Mutating a helical minibinder against a G(s) alpha-like subunit

The starting design was a 67-residue minibinder that laid two helices against its target, a guanine nucleotide-binding protein G(s) subunit alpha-like sequence from Bilateria, possibly a single domain of that protein.

Target sequence: MRILHVSGFTEEEKKEKIESIKKNIRDAILTISDAMSTLVPPVPLENPENQWRVDYMQDVASSLNFDYPSEFYQHTEALWKDKGVQAAYERSNEYQLIDCAKYFLDRVSIIKQPDYTPTEQVIIQMCFN

Starting binder: NHGSSGSRAARRRRLRRAKKRRQLKFFRELLAKYQASISIASPDRRRELFSLIALVKEMIRMVKARP

Predicted structure:
């Protein structure tokens, strides 16, 4: 069996992975946010001022043609810093969450950039998911 | 109440096993691809390939450890 190229992934494959990475972030933060109110006992936000960001995830980020505007990443980053959101994440054995949720949520600051291209390390991590 | 808990558990086990097989195949093929690339790689790429090989080997180990 011969390997015909050195990169392991073509530029087109990397571009396709960008959309999957964005979807993983959205699905992860949506799932964690929803879990906060559906877990027993429920998990409160550390900062109640973050409730409008949870509402954004449930009402706006859930739409079928969601296009990942800059405000999505702002909400995601702020929620991910909230200790209530972190506590709901730590209880992920009580609901269904993708394996790499923390990996991608920790990297939103990089992934949100318009010129972002995933490294092979990131792609390998996503495929472990 | 969408079926018995035993039936759902059996389906979950089958799905986990199928996923594990697919992931091992993917990572083993990727590992072989990277290893075969070493001899034709530039010095910079060779250093990167050693790092990627180590990562893929760790992924294989972790997937094999899954229930």

The binder's Leu30, Leu52, Leu55 and Val56 gathered around the target helix carrying Glu120, Gln121 and Ile124. Its Phe26, Phe27, Met59, Met62 and Val63 covered the target's terminal loop at Cys127 and Phe128. At the edges, binder Arg45 formed a salt bridge with target Glu120, and binder Lys19 and Arg66 paired with target Asp99. All structures and binding effects here were computed, and none was tested by experiment.

1. The first mutation, p.Leu52Ala, shortened a helix 2 leucine that rested on target Glu120 and Gln121. Against the starting design, it was predicted to leave a far poorer binder. Alanine only grazed target Ile124, and binder Leu30 lost its contact with that residue, suggesting that the leucine's bulk helped seat both helices.

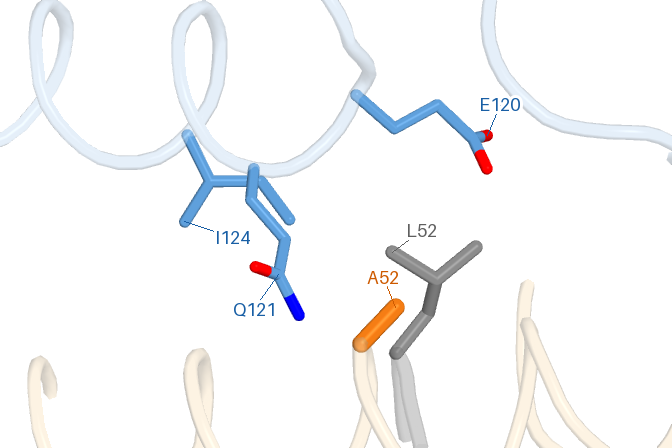
The p.Leu52Ala mutation, with the old side chain in gray, the new one in orange, and target Glu120, Gln121 and Ile124 in blue. Dashes in these pictures mark polar contacts in a single prediction; only those that persist from model to model count as bonds in the text.

2. Next, p.Met59Arg replaced a helix 2 methionine lying against target Phe128. The predicted strength of binding grew, making this the best design so far. Arginine packed against target Ile124 and hydrogen-bonded to the backbone of Ile124 and Met126. Binder Gln23 lost its backbone bonds, while binder Arg22 reached the backbone of target Asn129. Arginine probably suited the spot because backbone carbonyls at a helix end are available to hydrogen-bond donors.

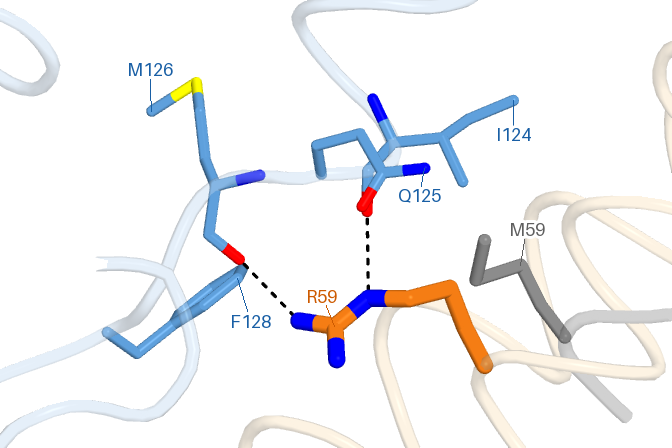
The p.Met59Arg mutation beside target Ile124, Gln125, Met126 and Phe128.

3. In helix 1, p.Gln23Arg changed a glutamine that now leaned on target Phe128. Adding it was expected to make binding little different, and it was not kept. Arginine retained that contact and formed a salt bridge with target Asp99, but binder Lys19 came off Phe128, so gain and loss may have canceled.

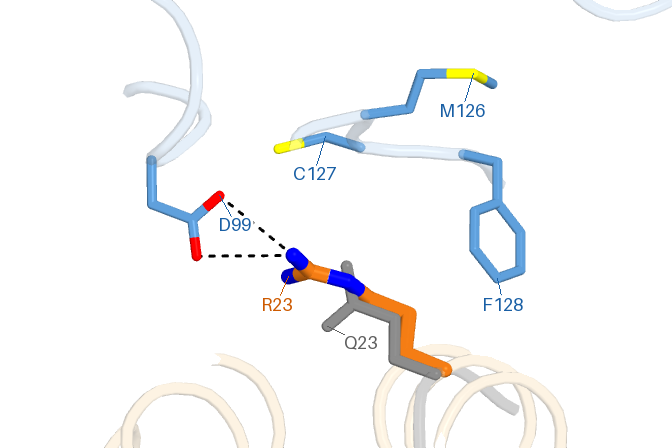
The p.Gln23Arg mutation with target Asp99, Met126, Cys127 and Phe128.

4. This step paired p.Arg12Leu with p.Leu30Phe in helix 1. Arg12 had no lasting target contact, whereas Leu30 touched target Phe9 and Ile124. The variant was modeled as a far worse binder than the best design so far. Leu12 stayed off the interface, and Phe30 met target Ile3 and Phe9 but not Ile124. The ring may have fitted poorly, although neither mutation was tested alone.

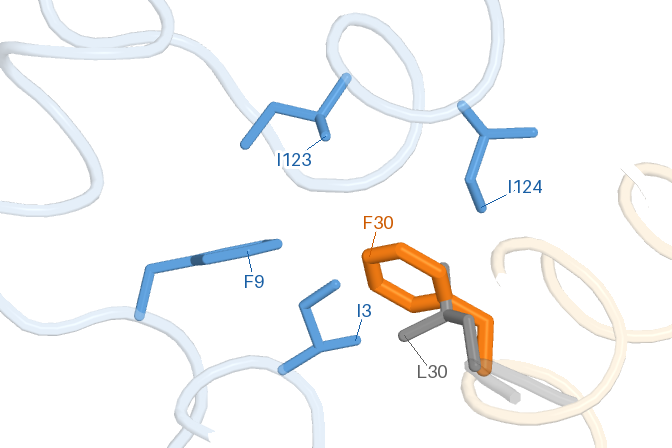
The p.Leu30Phe mutation among target Ile3, Phe9, Ile123 and Ile124.

5. Here p.Leu30Met altered the same leucine, while p.Arg45Ala removed the helix 2 salt bridge to target Glu120. Against the best design so far, the pair was predicted to give a poorer binder. Methionine kept the leucine's partners, alanine touched target Ile3, and the binder shifted on the target. Losing a charged anchor was a plausible cause, but the methionine could have contributed.

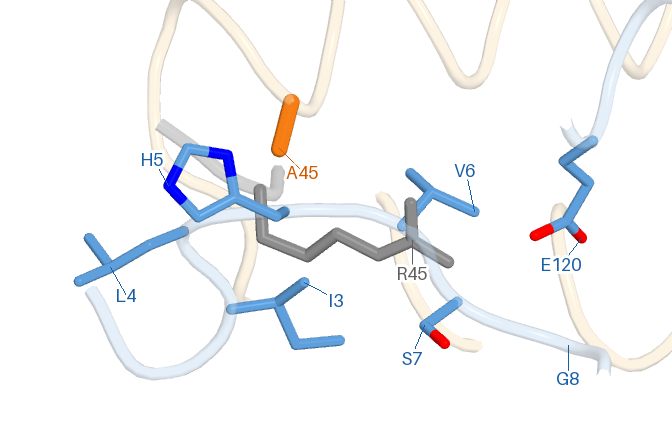
The p.Arg45Ala mutation with target Glu120 and the stretch from Ile3 to Gly8.

6. The mutation p.Ile40Val trimmed a helix 1 residue that by now had no consistent target contact. Computed binding strength persisted at about the same level, and isoleucine stayed. Valine found no partner either, which probably explained the indifference, although binder Arg59 added a backbone bond to target Gln125.

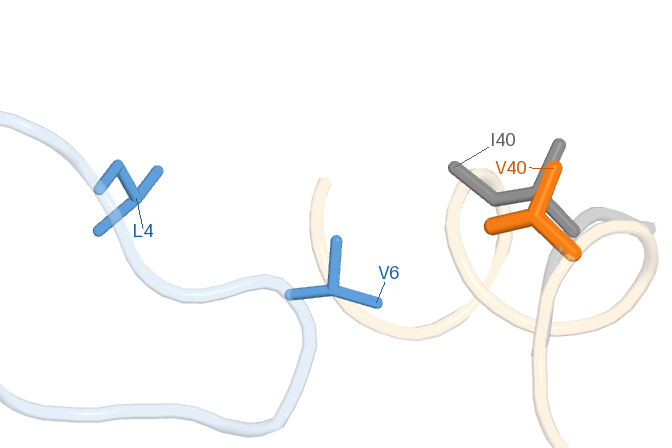
The p.Ile40Val mutation near target Leu4 and Val6.

7. In helix 1, p.Arg22Met and p.Phe27Pro replaced an arginine bonded to the backbone of target Asn129 and a ring resting on target Ile124. Together they were expected to make binding weaker. Neither new residue held on to the target, and binder Lys19 and Gln23 lost their packing against target Phe128. Methionine cannot donate arginine's side-chain hydrogen bonds and proline tends to distort helices, so either could have been responsible.

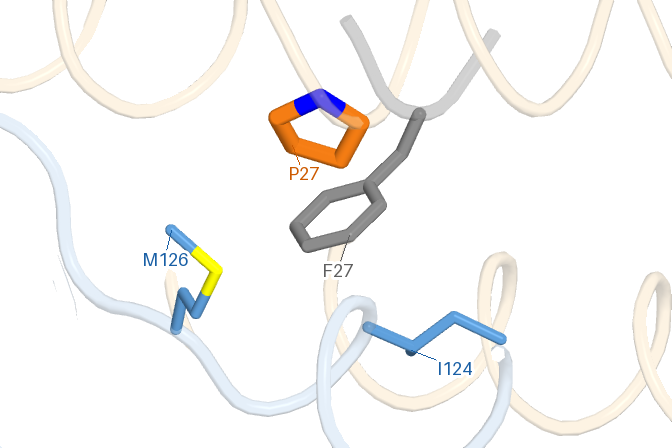
The p.Phe27Pro mutation beside target Ile124 and Met126.

8. The next step combined p.Gln23Phe, at a contact with target Phe128, and p.Leu55Tyr, at a helix 2 contact with target Gln121 and Ile124. This variant was predicted to be a far worse binder than the best design so far. It could not be placed reliably on the target, so no contacts explained the result. Crowding by the new rings was one possibility.

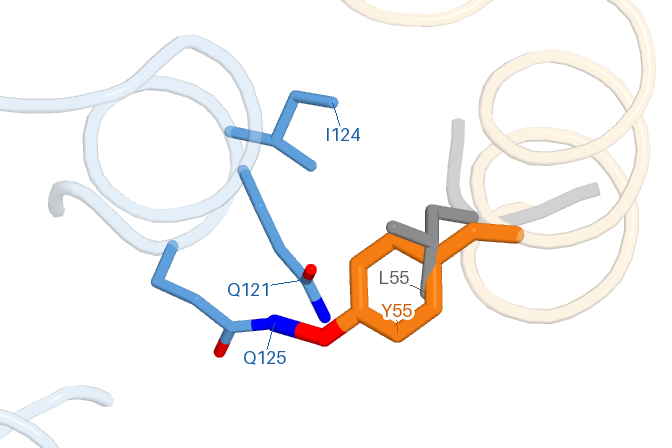
The p.Leu55Tyr mutation with target Gln121, Ile124 and Gln125.

9. Then came p.Ala54Pro and p.Arg66Gln. Ala54 in helix 2 had no regular target partner, and Arg66 in the binder's tail formed a salt bridge with target Asp99. The pair was predicted to leave a better binder, and both joined Arg59 in the best design so far. Proline stayed clear of the target and glutamine only brushed Asp99, but binder Lys19 gained a backbone bond to target Phe128, and binder Phe27 packed against that residue. A subtle repositioning may have helped, though neither mutation could be credited alone.

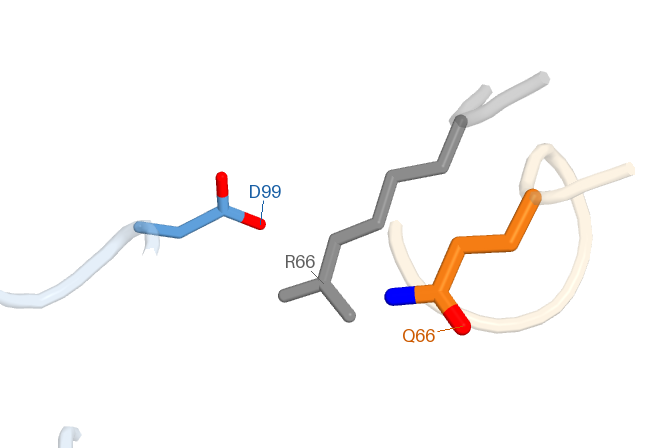
The p.Arg66Gln mutation next to target Asp99.

10. With p.Leu30Lys, a charged residue replaced the leucine touching target Phe9 and Ile124. Predicted binding strength shrank sharply. Lysine kept only Phe9, and binder Arg59 also lost its packing on Ile124. A charge was probably costly among these nonpolar side chains.

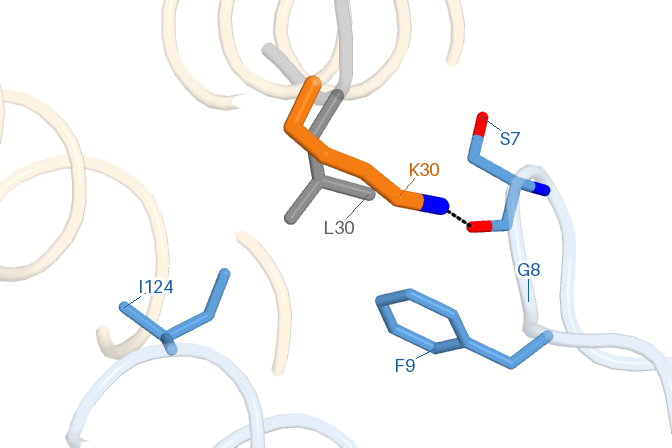
The p.Leu30Lys mutation with target Ser7, Gly8, Phe9 and Ile124.

11. The mutation p.Ile40Val returned in the newer design, where the isoleucine lightly touched target Ile3 and Val6. Adding it was expected to make essentially no difference, and it was not carried forward. Valine lost those faint contacts, which apparently contributed little.

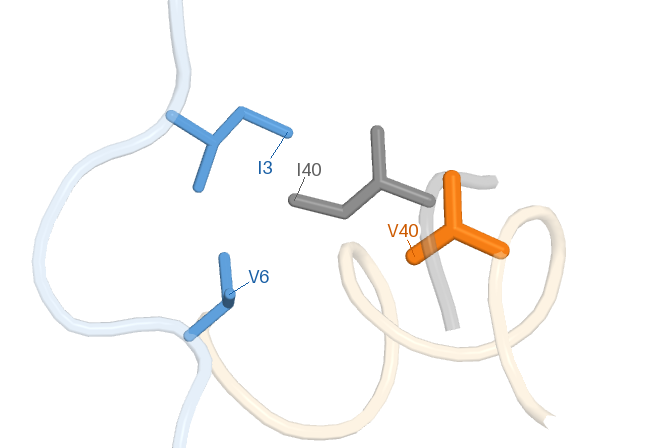
The p.Ile40Val mutation near target Ile3 and Val6.

12. This step joined p.Lys19Gln to p.Ile40Thr. Lys19 in helix 1 packed against target Phe128 and bonded to its backbone, while Ile40 skimmed target Ile3 and Val6. The variant was modeled as a worse binder than the best design so far. Glutamine kept the bond without the packing, threonine made no lasting contact, and binder Leu30 left target Ile124. Reduced packing was a likely cause, but the mutations' effects could not be separated.

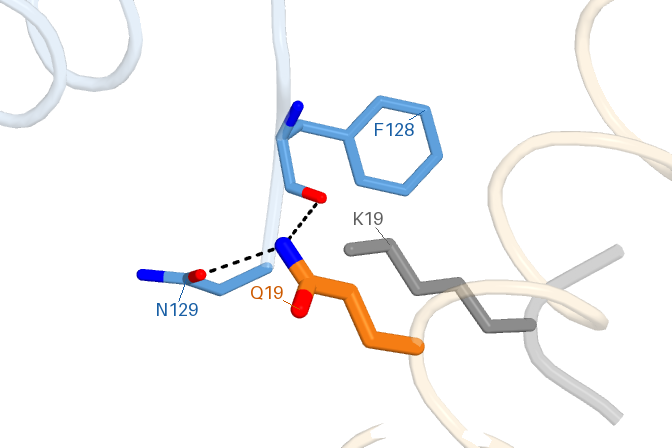
The p.Lys19Gln mutation beside target Phe128 and Asn129.

13. The mutations p.Phe27Tyr and p.Leu52Ile changed a ring touching target Ile124 and Phe128 and a leucine spanning target Glu120, Gln121 and Ile124. They were predicted to leave a far poorer binder. Tyrosine kept the ring's contacts and bonded to the Ile124 backbone, while isoleucine reached only Glu120. Binder Arg59 lost its bonds to target Ile124 and Met126. Tyrosine may have competed with the arginine, or isoleucine's different branching may have spoiled the fit.

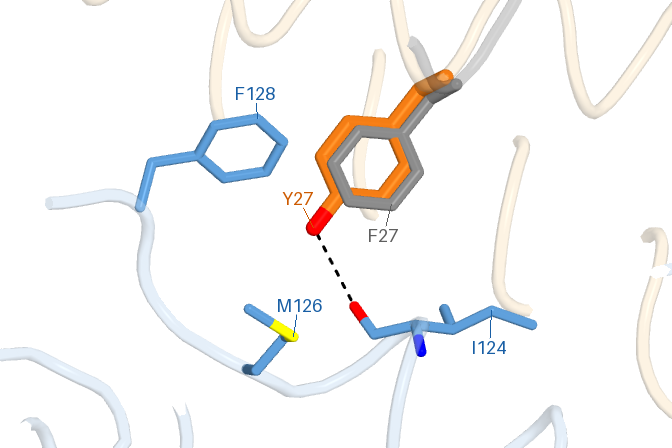
The p.Phe27Tyr mutation with target Ile124, Met126 and Phe128.

14. On its own, p.Lys19Phe replaced the lysine that both packed against and bonded to target Phe128. Computed binding strength fell. The ring lay against target Phe128 and Asn129, but the hydrogen bond disappeared, as did binder Leu30's contact with target Ile124. Extra nonpolar surface apparently did not repay those losses.

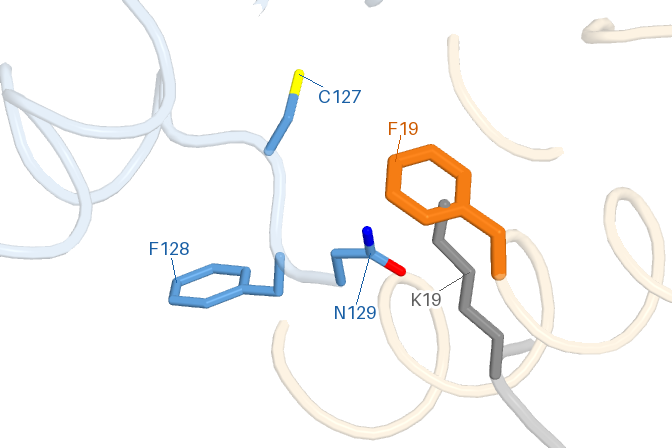
The p.Lys19Phe mutation beside target Cys127, Phe128 and Asn129.

15. With p.Phe27Ile, a smaller branched side chain replaced the ring on target Ile124 and Phe128. Binding was expected to be about the same, so the design stayed as it was. Isoleucine had no stable target contact, but binder Arg22, Gln23 and Arg59 gained contacts with target Phe128, Met126 and Asp99, respectively. These may have offset the loss of binder Lys19's backbone bond and of binder Leu30's contact with target Ile124.

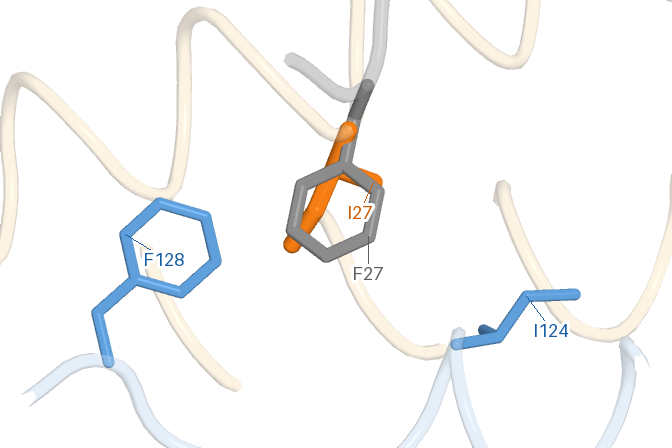
The p.Phe27Ile mutation with target Ile124 and Phe128.

16. The mutation p.Phe27Leu replaced the same ring, still against target Ile124 and Phe128. This variant was predicted to be a better binder and became the best design so far. Leucine only grazed Ile124. Its helix 1 neighbors made the same trades as with isoleucine, and binder Phe26 also packed against target Ile123. Leucine, which favors helices more than isoleucine does, may have let those neighbors settle more closely.

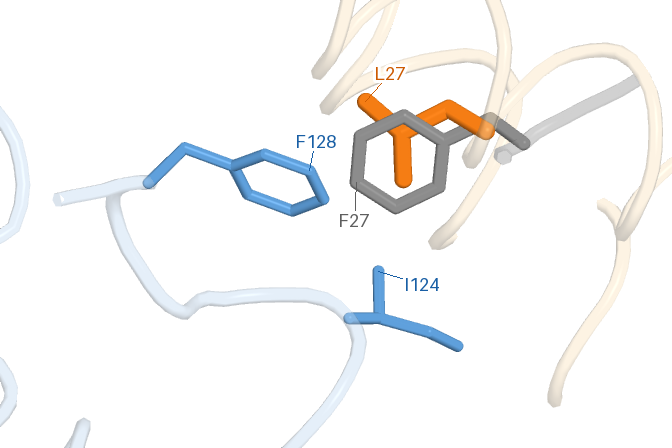
The p.Phe27Leu mutation with target Ile124 and Phe128.

17. The reversion p.Arg59Met removed an arginine that now paired with target Asp99, bonded to the backbone of Ile124, Gln125 and Met126, and packed against Ile124 and Gln125. Against the best design so far, it was predicted to leave a far poorer binder. No dependable placement on the target emerged, suggesting that the design had come to rely on this polar network.

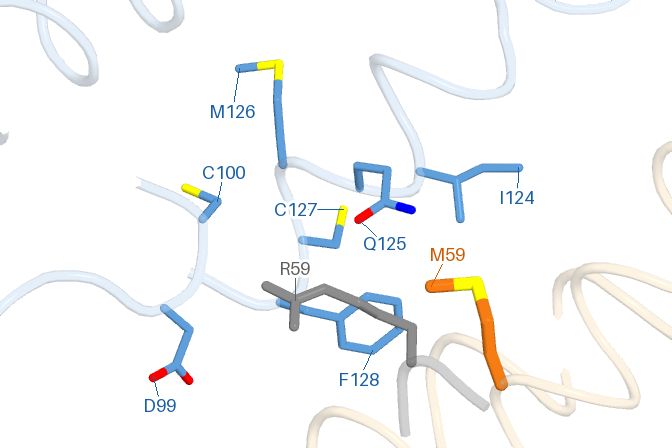
The p.Arg59Met mutation with target Asp99, Cys100 and the stretch from Ile124 to Phe128.

The best design overall came from step 16 and carried p.Phe27Leu, p.Ala54Pro, p.Met59Arg and p.Arg66Gln. It was predicted to bind far better than the starting design, with a confidently modeled interface.

Final binder: NHGSSGSRAARRRRLRRAKKRRQLKFLRELLAKYQASISIASPDRRRELFSLIPLVKERIRMVKAQP

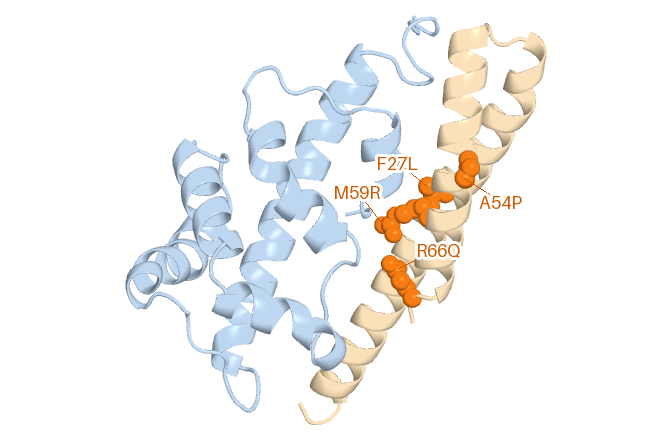
The final complex, with the target in pale blue, the binder in pale orange, and side chains that differ from the start as orange spheres.

For this target, the predictions most clearly favored arginine at binder position 59, reaching target Asp99 and the backbone from Ile124 to Met126. Beside it, they favored a nonpolar patch of binder Leu52, Leu55 and Val56 around target Ile124, with binder Phe26 and Leu30 against target Phe9, although Phe26 and Val56 were never varied. Leucine did best at binder position 27, apparently through its neighbors. The favored design also kept long polar residues at binder positions 19, 22 and 23 along the target's terminal loop, and binder Tyr34 and Arg45 at target Glu120. Binder position 40 tolerated valine, while Pro54 and Gln66 were supported only as a pair.

The predictions argued against alanine at binder position 52, lysine at 30, phenylalanine at 19 and a return to methionine at 59. With less certainty, because the mutations came in pairs, they also disfavored aromatic rings at 23, 30 and 55, proline or tyrosine at 27, isoleucine at 52, and removing the arginine at 22 or 45.